# Antibody replacements against a helix-turn-helix domain-containing protein

Target: MADTKYDVPIWHKTNLTVEEAAAYSGIGSQKLREMSDSEYCPFVLWNGAKRLIKREKLDKYLAEMYSI

Starting antibody Fv, with heavy (HC) and light (LC) chains each numbered sequentially: VH: EVQLVESGPALVKPTQTLTLTCSFSGFSLSANGVKVSWIRQPPGKALEWLALIMNFEGFEYITYSSSLKTRLTISKDTSKSQVVLTMTNMDPVDTATYYCARGASASLPPEENKALWGRGTLVTVSS VL: QPVLTQPPSASGTPGQRVTISCSGSSSNWGRIPVSWYQQVPGTAPKLLIYGNSNRHSGVPDRFSGSKSATSASLAISGLQSEDEADYYCAAVEFGDDQEVVFGGGTKLTVL

A model of the two together, with the target as the first chain:
Amino acid sequence: MADTKYDVPIWHKTNLTVEEAAAYSGIGSQKLREMSDSEYCPFVLWNGAKRLIKREKLDKYLAEMYSI
Amino acid sequence: EVQLVESGPALVKPTQTLTLTCSFSGFSLSANGVKVSWIRQPPGKALEWLALIMNFEGFEYITYSSSLKTRLTISKDTSKSQVVLTMTNMDPVDTATYYCARGASASLPPEENKALWGRGTLVTVSS
Amino acid sequence: QPVLTQPPSASGTPGQRVTISCSGSSSNWGRIPVSWYQQVPGTAPKLLIYGNSNRHSGVPDRFSGSKSATSASLAISGLQSEDEADYYCAAVEFGDDQEVVFGGGTKLTVL
């Protein structure tokens, strides 16, 4: 198998880094870290010490915040 | 049916702390996507948002107006169906009608999705 | 501070179509959904439109919303005398803090 590399646009990725999620959502990266430090944060995924943001769950959070 | 009613003092002296209570019925703060805001309106002027508390999938989100956040605290008491706002160091420019409001939810069906404002309470700040 | 800009006034006669505009100064404006509220004098505001174009329950279909990259609009067709009110747009601005911003309001007069 010669080709093992993939380049996936942020809006197609299932899980984002905090920096990707900040660029994607407009939420500041420090704010995302603060929210995701909570045990109950619904859009964080921990792979050991690595913090990932579940993009589809973040989208649902934004939809609720925008419904004012 | 959804109802929200604001309560608190009609008159506050400068420097005092204002405490406002939003008593509501017809929904639970534990329901997903439920959010309650405080908004004020000085007489004859535009609406100004103050704070919001939201439940999203069991996580409580709180946010404040950036210009006022050092003076504001919002909290909830789910068992009493209340949301409380405190605002410190009141000044005559803070004279306004204060509203609490439930926002629409993106996750509720239309029959359950009742966005509604309370009738408001006038707070006058005067010496 | 984020600012949502609305014309201070608008007018029309019964039966006409009136539009009220709303524009934001944020670089993210094109991606931020807008809500619209009606406030009849002496009463609390009520939600008309959320998510740019979704009509809230009980709002007549002569009220509609739309949004482009540069502007949001509330349209009122078949204008009626009871539509005389103040209209506000609102949006959530994101950054280090999420905050709700209202426009300055538009006073609609029905002639």

Every structure and every effect on binding here is a computed prediction, not a measurement.

## Step 1: HC alanine 104 to leucine, LC phenylalanine 94 to leucine

HC Ala104 grazes target Ser67 and Ile68, while LC Phe94 rests against target Gly26, Ile27, Leu62 and Tyr66. Should we worry that these replacements wreck binding?

Prediction: No, they should enhance it, and this becomes the working design.

HC Leu104 still only grazes the target, LC Leu94 keeps just Gly26 and Tyr66, and HC Leu52 loses target Met65. The contacts do not explain the gain, and neither replacement can be credited alone.

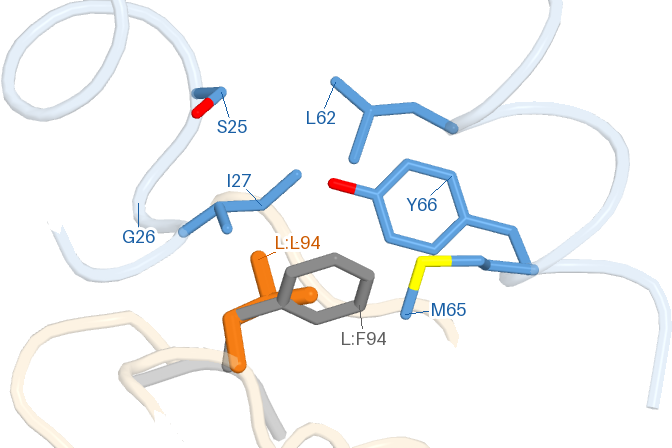
LC phenylalanine 94 to leucine near target Gly26, Ile27 and Tyr66, with the old side chain gray, the new one orange and the target blue. Throughout, dashed lines are the polar contacts of just the one model drawn; the discussion ignores those that don't recur across predictions.

## Step 2: HC phenylalanine 59 to tyrosine, LC leucine 94 to tyrosine

HC Phe59 lies against target Met35, Tyr40, Cys41 and Pro42, and LC Leu94 against target Gly26 and Tyr66. Is it true that two tyrosines would leave binding unaffected?

Prediction: No, binding would drop sharply, so the working design stands.

No reliable bound arrangement emerges. Either hydroxyl might be buried without a hydrogen-bond partner, but that is conjecture.

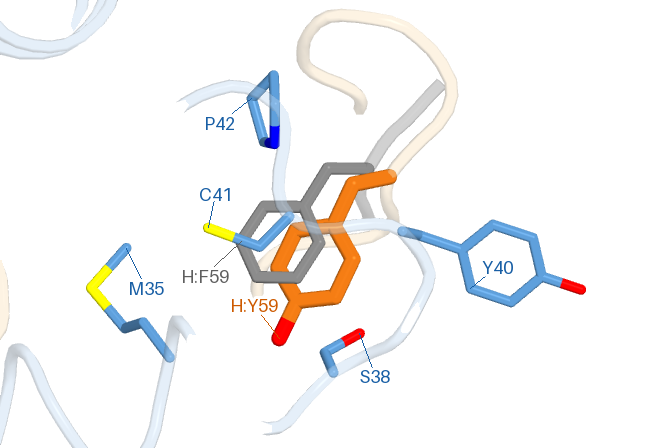
HC phenylalanine 59 to tyrosine, overlaid near target Met35, Tyr40 and Pro42.

## Step 3: HC phenylalanine 59 to valine, LC proline 33 to isoleucine

HC Phe59 covers the same target patch, and LC Pro33 touches target Tyr66. Does this pair leave binding intact?

Prediction: No, it severely impairs binding and is discarded.

The antibody cannot be placed with confidence. Valine may be too short to span the patch, or losing proline may loosen the first LC binding loop.

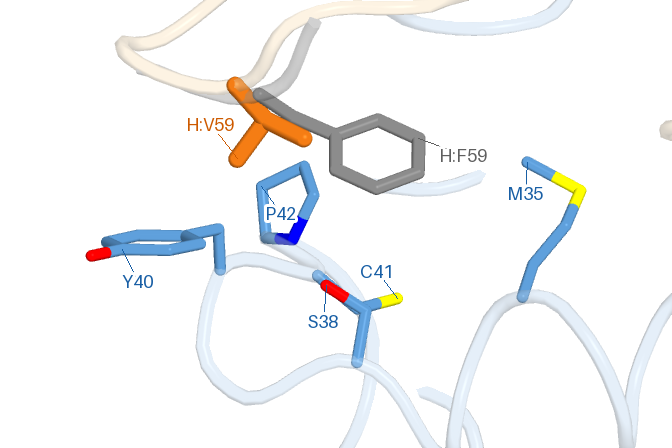
HC phenylalanine 59 to valine, overlaid near target Met35, Tyr40 and Pro42.

## Step 4: HC phenylalanine 59 to tryptophan, HC glycine 103 to asparagine

HC Phe59 still meets target Met35 and Tyr40 through Pro42, while HC Gly103 only brushes target Ser67 and Ile68. Would you judge these replacements damaging?

Prediction: They aren't; binding improves, and both join the working design.

HC Trp59 keeps the old contacts and adds packing and a hydrogen bond with target Ser38. HC Asn103 settles against target Ile68, whose backbone gains a hydrogen bond from LC Ser35. Tryptophan plausibly offers more surface than valine and a better-placed donor than tyrosine, though either replacement could supply the gain.

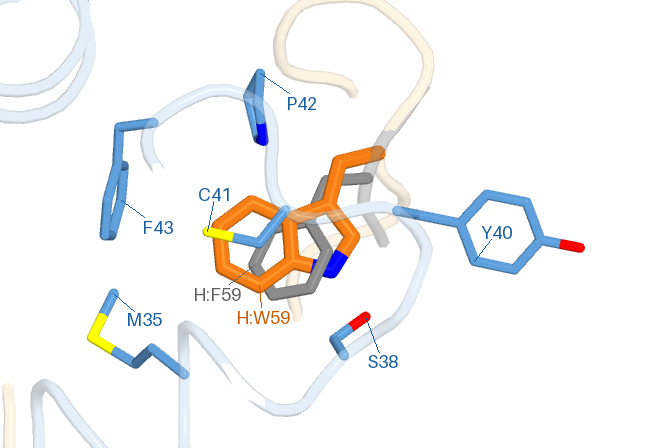
HC phenylalanine 59 to tryptophan among target Met35, Ser38, Tyr40 and Pro42.

## Step 5: HC phenylalanine 56 to leucine, LC serine 35 to valine

HC Phe56 contacts target Pro42, Lys60, Tyr61 and Glu64. LC Ser35 touches target Ile68 and hydrogen-bonds to its backbone. Is there reason to fear for binding?

Prediction: No, binding seems about the same, and the working design stays.

HC Leu56 keeps only target Tyr61, LC Val35 touches Ile68 without the bond, and HC Trp59 loses packing with target Ser38. New contacts may compensate: HC Asn103 bonds to the Ile68 backbone, HC Trp59 reaches target Tyr61, and HC Lys35 leans on target Glu64.

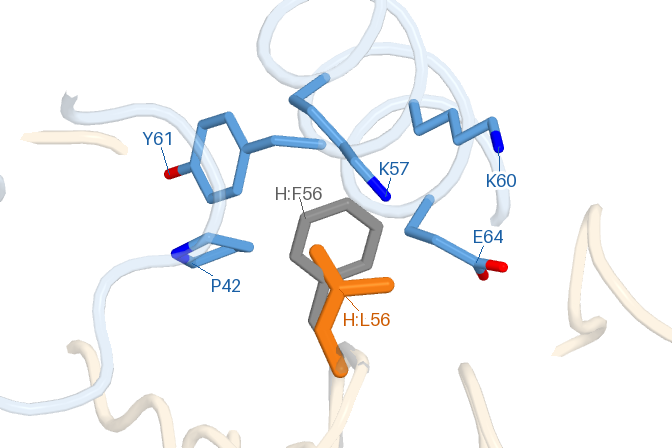
HC phenylalanine 56 to leucine near target Pro42, Lys60, Tyr61 and Glu64.

## Step 6: HC serine 107 to valine

HC Ser107 hydrogen-bonds to target Glu64 through both backbone and side chain. Is it true that valine would make no difference?

Prediction: No, binding would fall steeply, and serine stays.

The antibody docks differently, with HC Val107 against target Glu39. Valine has no hydroxyl to offer the Glu64 carboxylate, and its branching may crowd the remaining bonds.

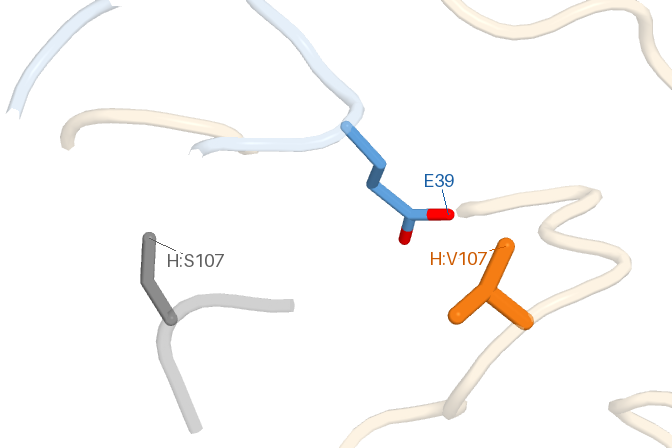
HC serine 107 to valine near target Glu39, with the designs superimposed.

## Step 7: LC valine 92 to lysine

LC Val92 nestles against target Met65, Tyr66 and Ile68. Does lysine leave binding intact?

Prediction: No, it greatly weakens binding and is rejected.

LC Lys92 keeps Met65 and Ile68 but loses Tyr66. Some contacts appear elsewhere while others vanish, including the bond from LC Ser35 to Ile68. Burying a charge among these hydrophobic side chains is probably costly.

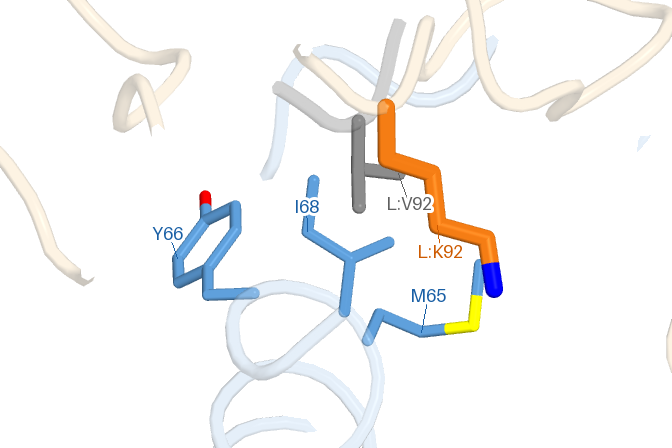
LC valine 92 to lysine beside target Met65, Tyr66 and Ile68.

## Step 8: HC glycine 33 to serine, HC serine 105 to threonine

HC Gly33 skims target Glu64, and HC Ser105 hydrogen-bonds to it. Do these small additions damage binding?

Prediction: They do; binding suffers badly, and neither is kept.

In a changed binding orientation, HC Ser33 meets target Tyr40 and HC Thr105 just brushes target Glu39. Threonine retains a hydroxyl, so the trouble may be added bulk around Glu64, from either position.

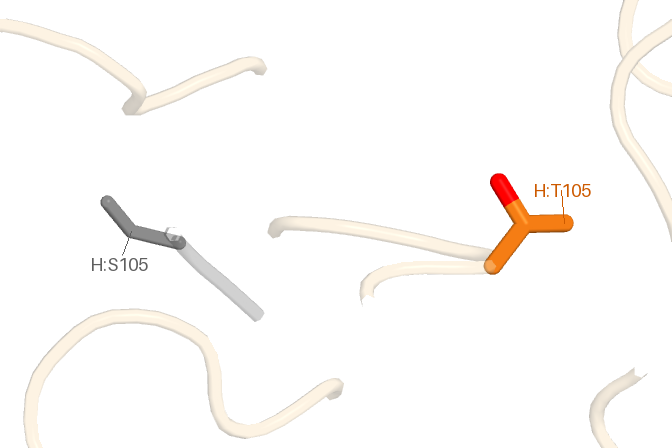
HC serine 105 to threonine, with the designs superimposed.

## Step 9: HC glutamate 57 to leucine, HC alanine 106 to proline

HC Glu57 touches target Pro42 and forms a salt bridge with target Lys57. HC Ala106 contacts target Ala63 and Glu64, with backbone hydrogen bonds to Glu64 and target Ser67. Should we worry about this pair?

Prediction: No, it seems to leave binding about level, and the working design is unchanged.

Both new residues keep the packing, and HC Trp59 gains target Tyr61. The salt bridge and both backbone bonds disappear, suggesting they are dispensable when the packing survives.

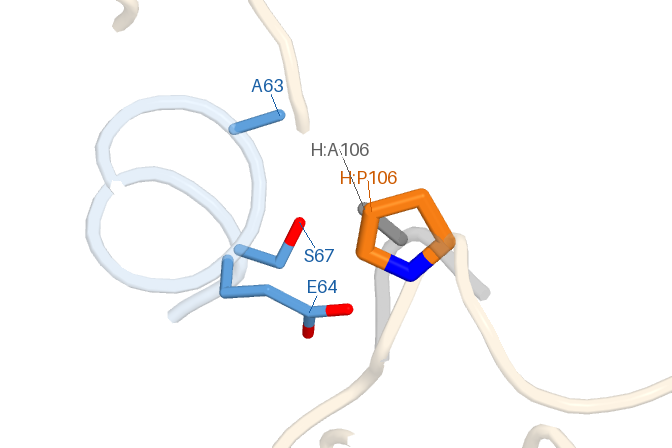
HC alanine 106 to proline near target Ala63, Glu64 and Ser67.

## Step 10: HC leucine 104 to isoleucine, HC serine 107 to leucine

HC Leu104 lightly touches target Ser67, while HC Ser107 bonds to target Glu64. Is it true that binding would be unaffected?

Prediction: No, it would drop heavily, so both are set aside.

The antibody shifts, and the backbones of HC Ile104 and Leu107 bond to target Tyr40 and Glu39, respectively. As in step 6, losing the serine hydroxyl is a likely cause, though isoleucine may contribute.

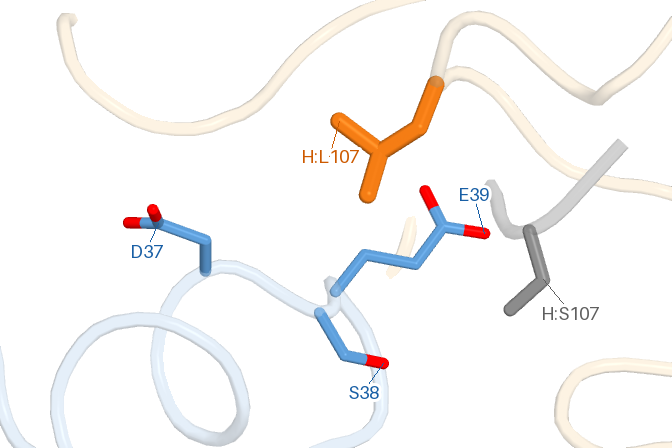
HC serine 107 to leucine near target Asp37, Ser38 and Glu39, with the designs superimposed.

## Step 11: HC phenylalanine 56 to lysine, HC tyrosine 61 to arginine

HC Phe56 sits against target Pro42, Lys60, Tyr61 and Glu64, and HC Tyr61 against target Met35, Tyr61 and Met65. Does binding survive these replacements intact?

Prediction: No, it is much impaired, and both rings stay.

No dependable complex is found. Since leucine is tolerated at HC 56 in step 5, the problem may be positive charge on a largely hydrophobic surface near target lysines, or the loss of HC Tyr61.

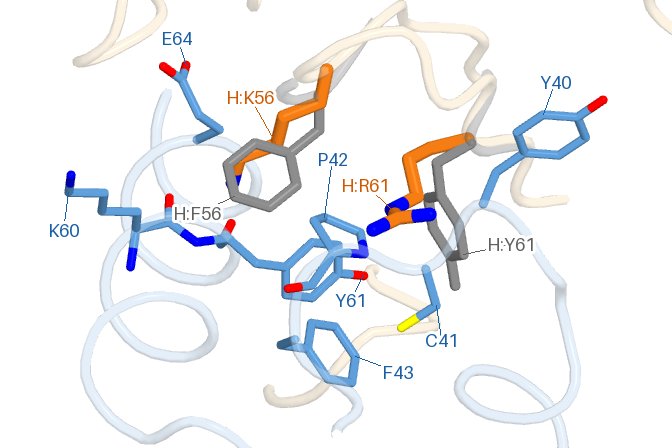
HC phenylalanine 56 to lysine and HC tyrosine 61 to arginine, overlaid near target Pro42, Lys60, Tyr61 and Glu64.

## Step 12: HC glutamate 57 to leucine, HC serine 105 to threonine

HC Glu57 meets target Pro42 and Lys57, and HC Ser105 bonds to target Glu64. What is your assessment: does this combination harm binding?

Prediction: It does; binding suffers greatly, and the working design remains.

The antibody sits differently, with HC Leu57 on target Met35 and HC Thr105 lacking a consistent partner. Leucine is tolerated in step 9, whereas threonine also features in the loss at step 8. Its extra methyl is therefore the stronger suspect, although never tested alone.

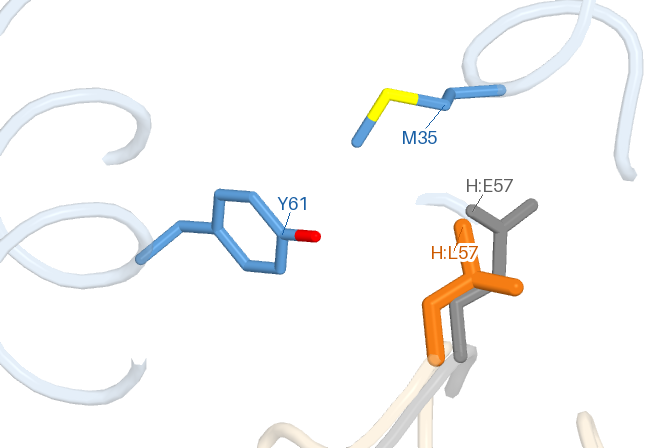
HC glutamate 57 to leucine near target Met35 and Tyr61, with the designs superimposed.

## Step 13: HC asparagine 32 to serine, HC lysine 35 to isoleucine

HC Asn32 grazes target Glu64, while HC Lys35 hydrogen-bonds to the backbone of target Glu64 and Ser67. Might these replacements ruin binding?

Prediction: Yes, binding is expected to worsen greatly, and neither is adopted.

The complex has no trustworthy arrangement. Isoleucine cannot donate lysine's side-chain hydrogen bonds, a plausible cause, though the serine cannot be excluded.

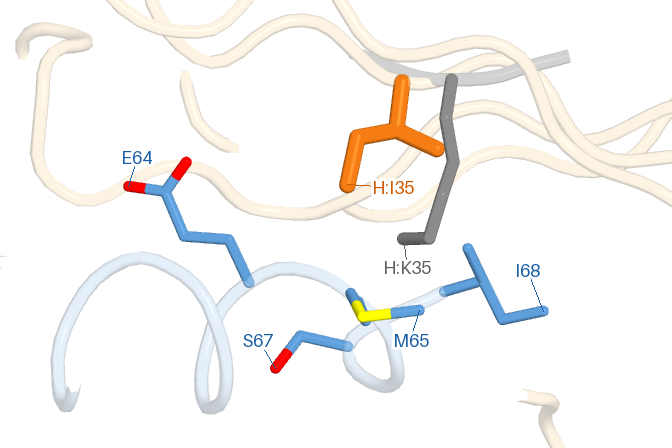
HC lysine 35 to isoleucine near target Glu64, Met65, Ser67 and Ile68.

## Step 14: LC glutamine 98 to asparagine

LC Gln98 touches target Ile27 and hydrogen-bonds to target Tyr61. Is it true that shortening it would leave binding unaffected?

Prediction: No, binding would rise, and asparagine enters the working design.

LC Asn98 keeps the hydrogen bond but lets go of Ile27. HC Leu52 regains target Met65, while LC Arg31 loses packing with target Ser25. The shorter amide may make the same bond with less flexibility to surrender.

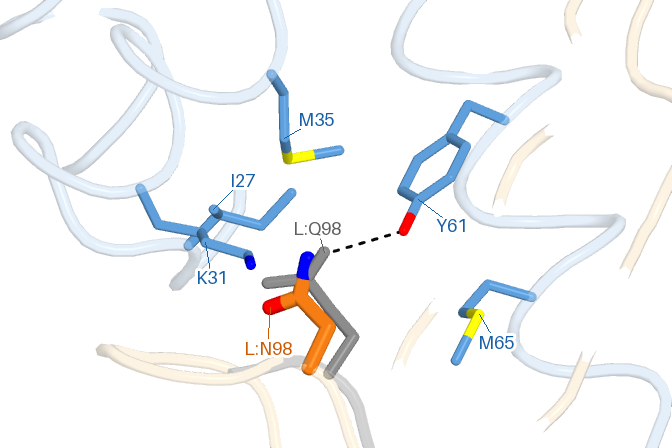
LC glutamine 98 to asparagine near target Ile27, Tyr61 and Met65.

## Step 15: HC asparagine 55 to arginine, HC glutamate 60 to aspartate

Neither original residue touches the target consistently. Does this pair leave binding intact?

Prediction: Yes, essentially untouched, and the pair is not carried forward.

The new side chains also lack lasting target contacts, which probably explains why even an added charge matters little.

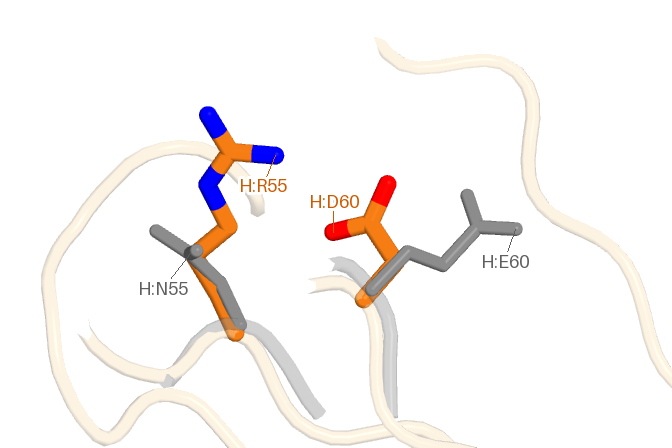
HC asparagine 55 to arginine and HC glutamate 60 to aspartate.

## Step 16: HC alanine 31 to threonine

HC Ala31 has no regular partner on the target. Would you expect threonine to damage binding?

Prediction: It doesn't; binding is stable, and the working design keeps alanine.

HC Thr31 finds no partner either, so its hydroxyl presumably has little to add.

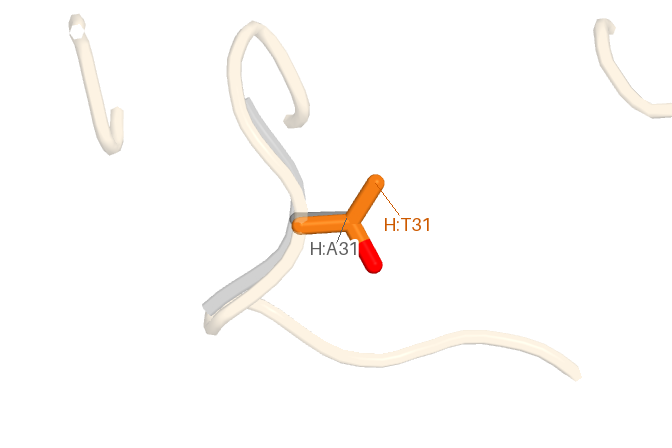
HC alanine 31 to threonine.

## The resulting design

The best design overall comes from step 14: VH: EVQLVESGPALVKPTQTLTLTCSFSGFSLSANGVKVSWIRQPPGKALEWLALIMNFEGWEYITYSSSLKTRLTISKDTSKSQVVLTMTNMDPVDTATYYCARNLSASLPPEENKALWGRGTLVTVSS VL: QPVLTQPPSASGTPGQRVTISCSGSSSNWGRIPVSWYQQVPGTAPKLLIYGNSNRHSGVPDRFSGSKSATSASLAISGLQSEDEADYYCAAVELGDDNEVVFGGGTKLTVL

It carries HC Trp59, Asn103 and Leu104 with LC Leu94 and Asn98. Its interface is modelled with confidence, and it is predicted to bind far better than the start.

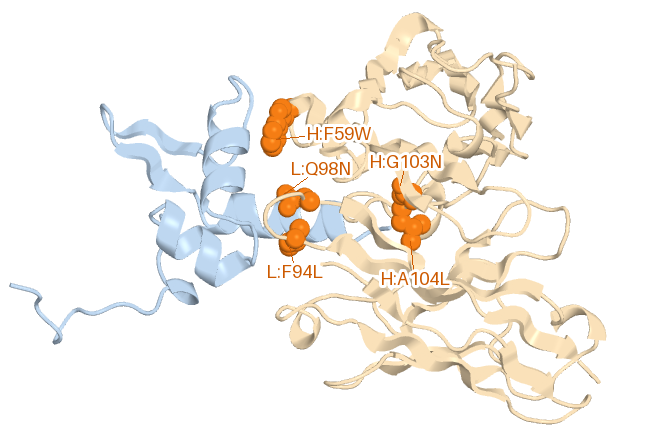
The whole final complex, with the target pale blue, the binder pale orange and side chains that differ from the start as orange spheres.

## What this target wants

The predictions favor small hydroxyl side chains around target Glu64, namely serines at HC 105 and 107, with HC Lys35 bonding to the target backbone nearby. Avoid hydrophobic residues at HC 107 and, less certainly, threonine at HC 105 or isoleucine at HC 35.

Across target Met35, Pro42 and Tyr61, they favor tryptophan at HC 59, phenylalanine or leucine at HC 56, and tyrosine at HC 61. Tyrosine or valine at HC 59, and positive charges at HC 56 and 61, appear only in much poorer designs, though always in paired replacements.

Around target Tyr66 and Ile68, they favor nonpolar LC Pro33, Val92 and Leu94, with HC Asn103 alongside and no lysine at LC 92. A short amide at LC 98 suits the hydrogen bond to target Tyr61. The HC Glu57 salt bridge appears optional, and the replacements tried at HC 31, 55 and 60 make little predicted difference.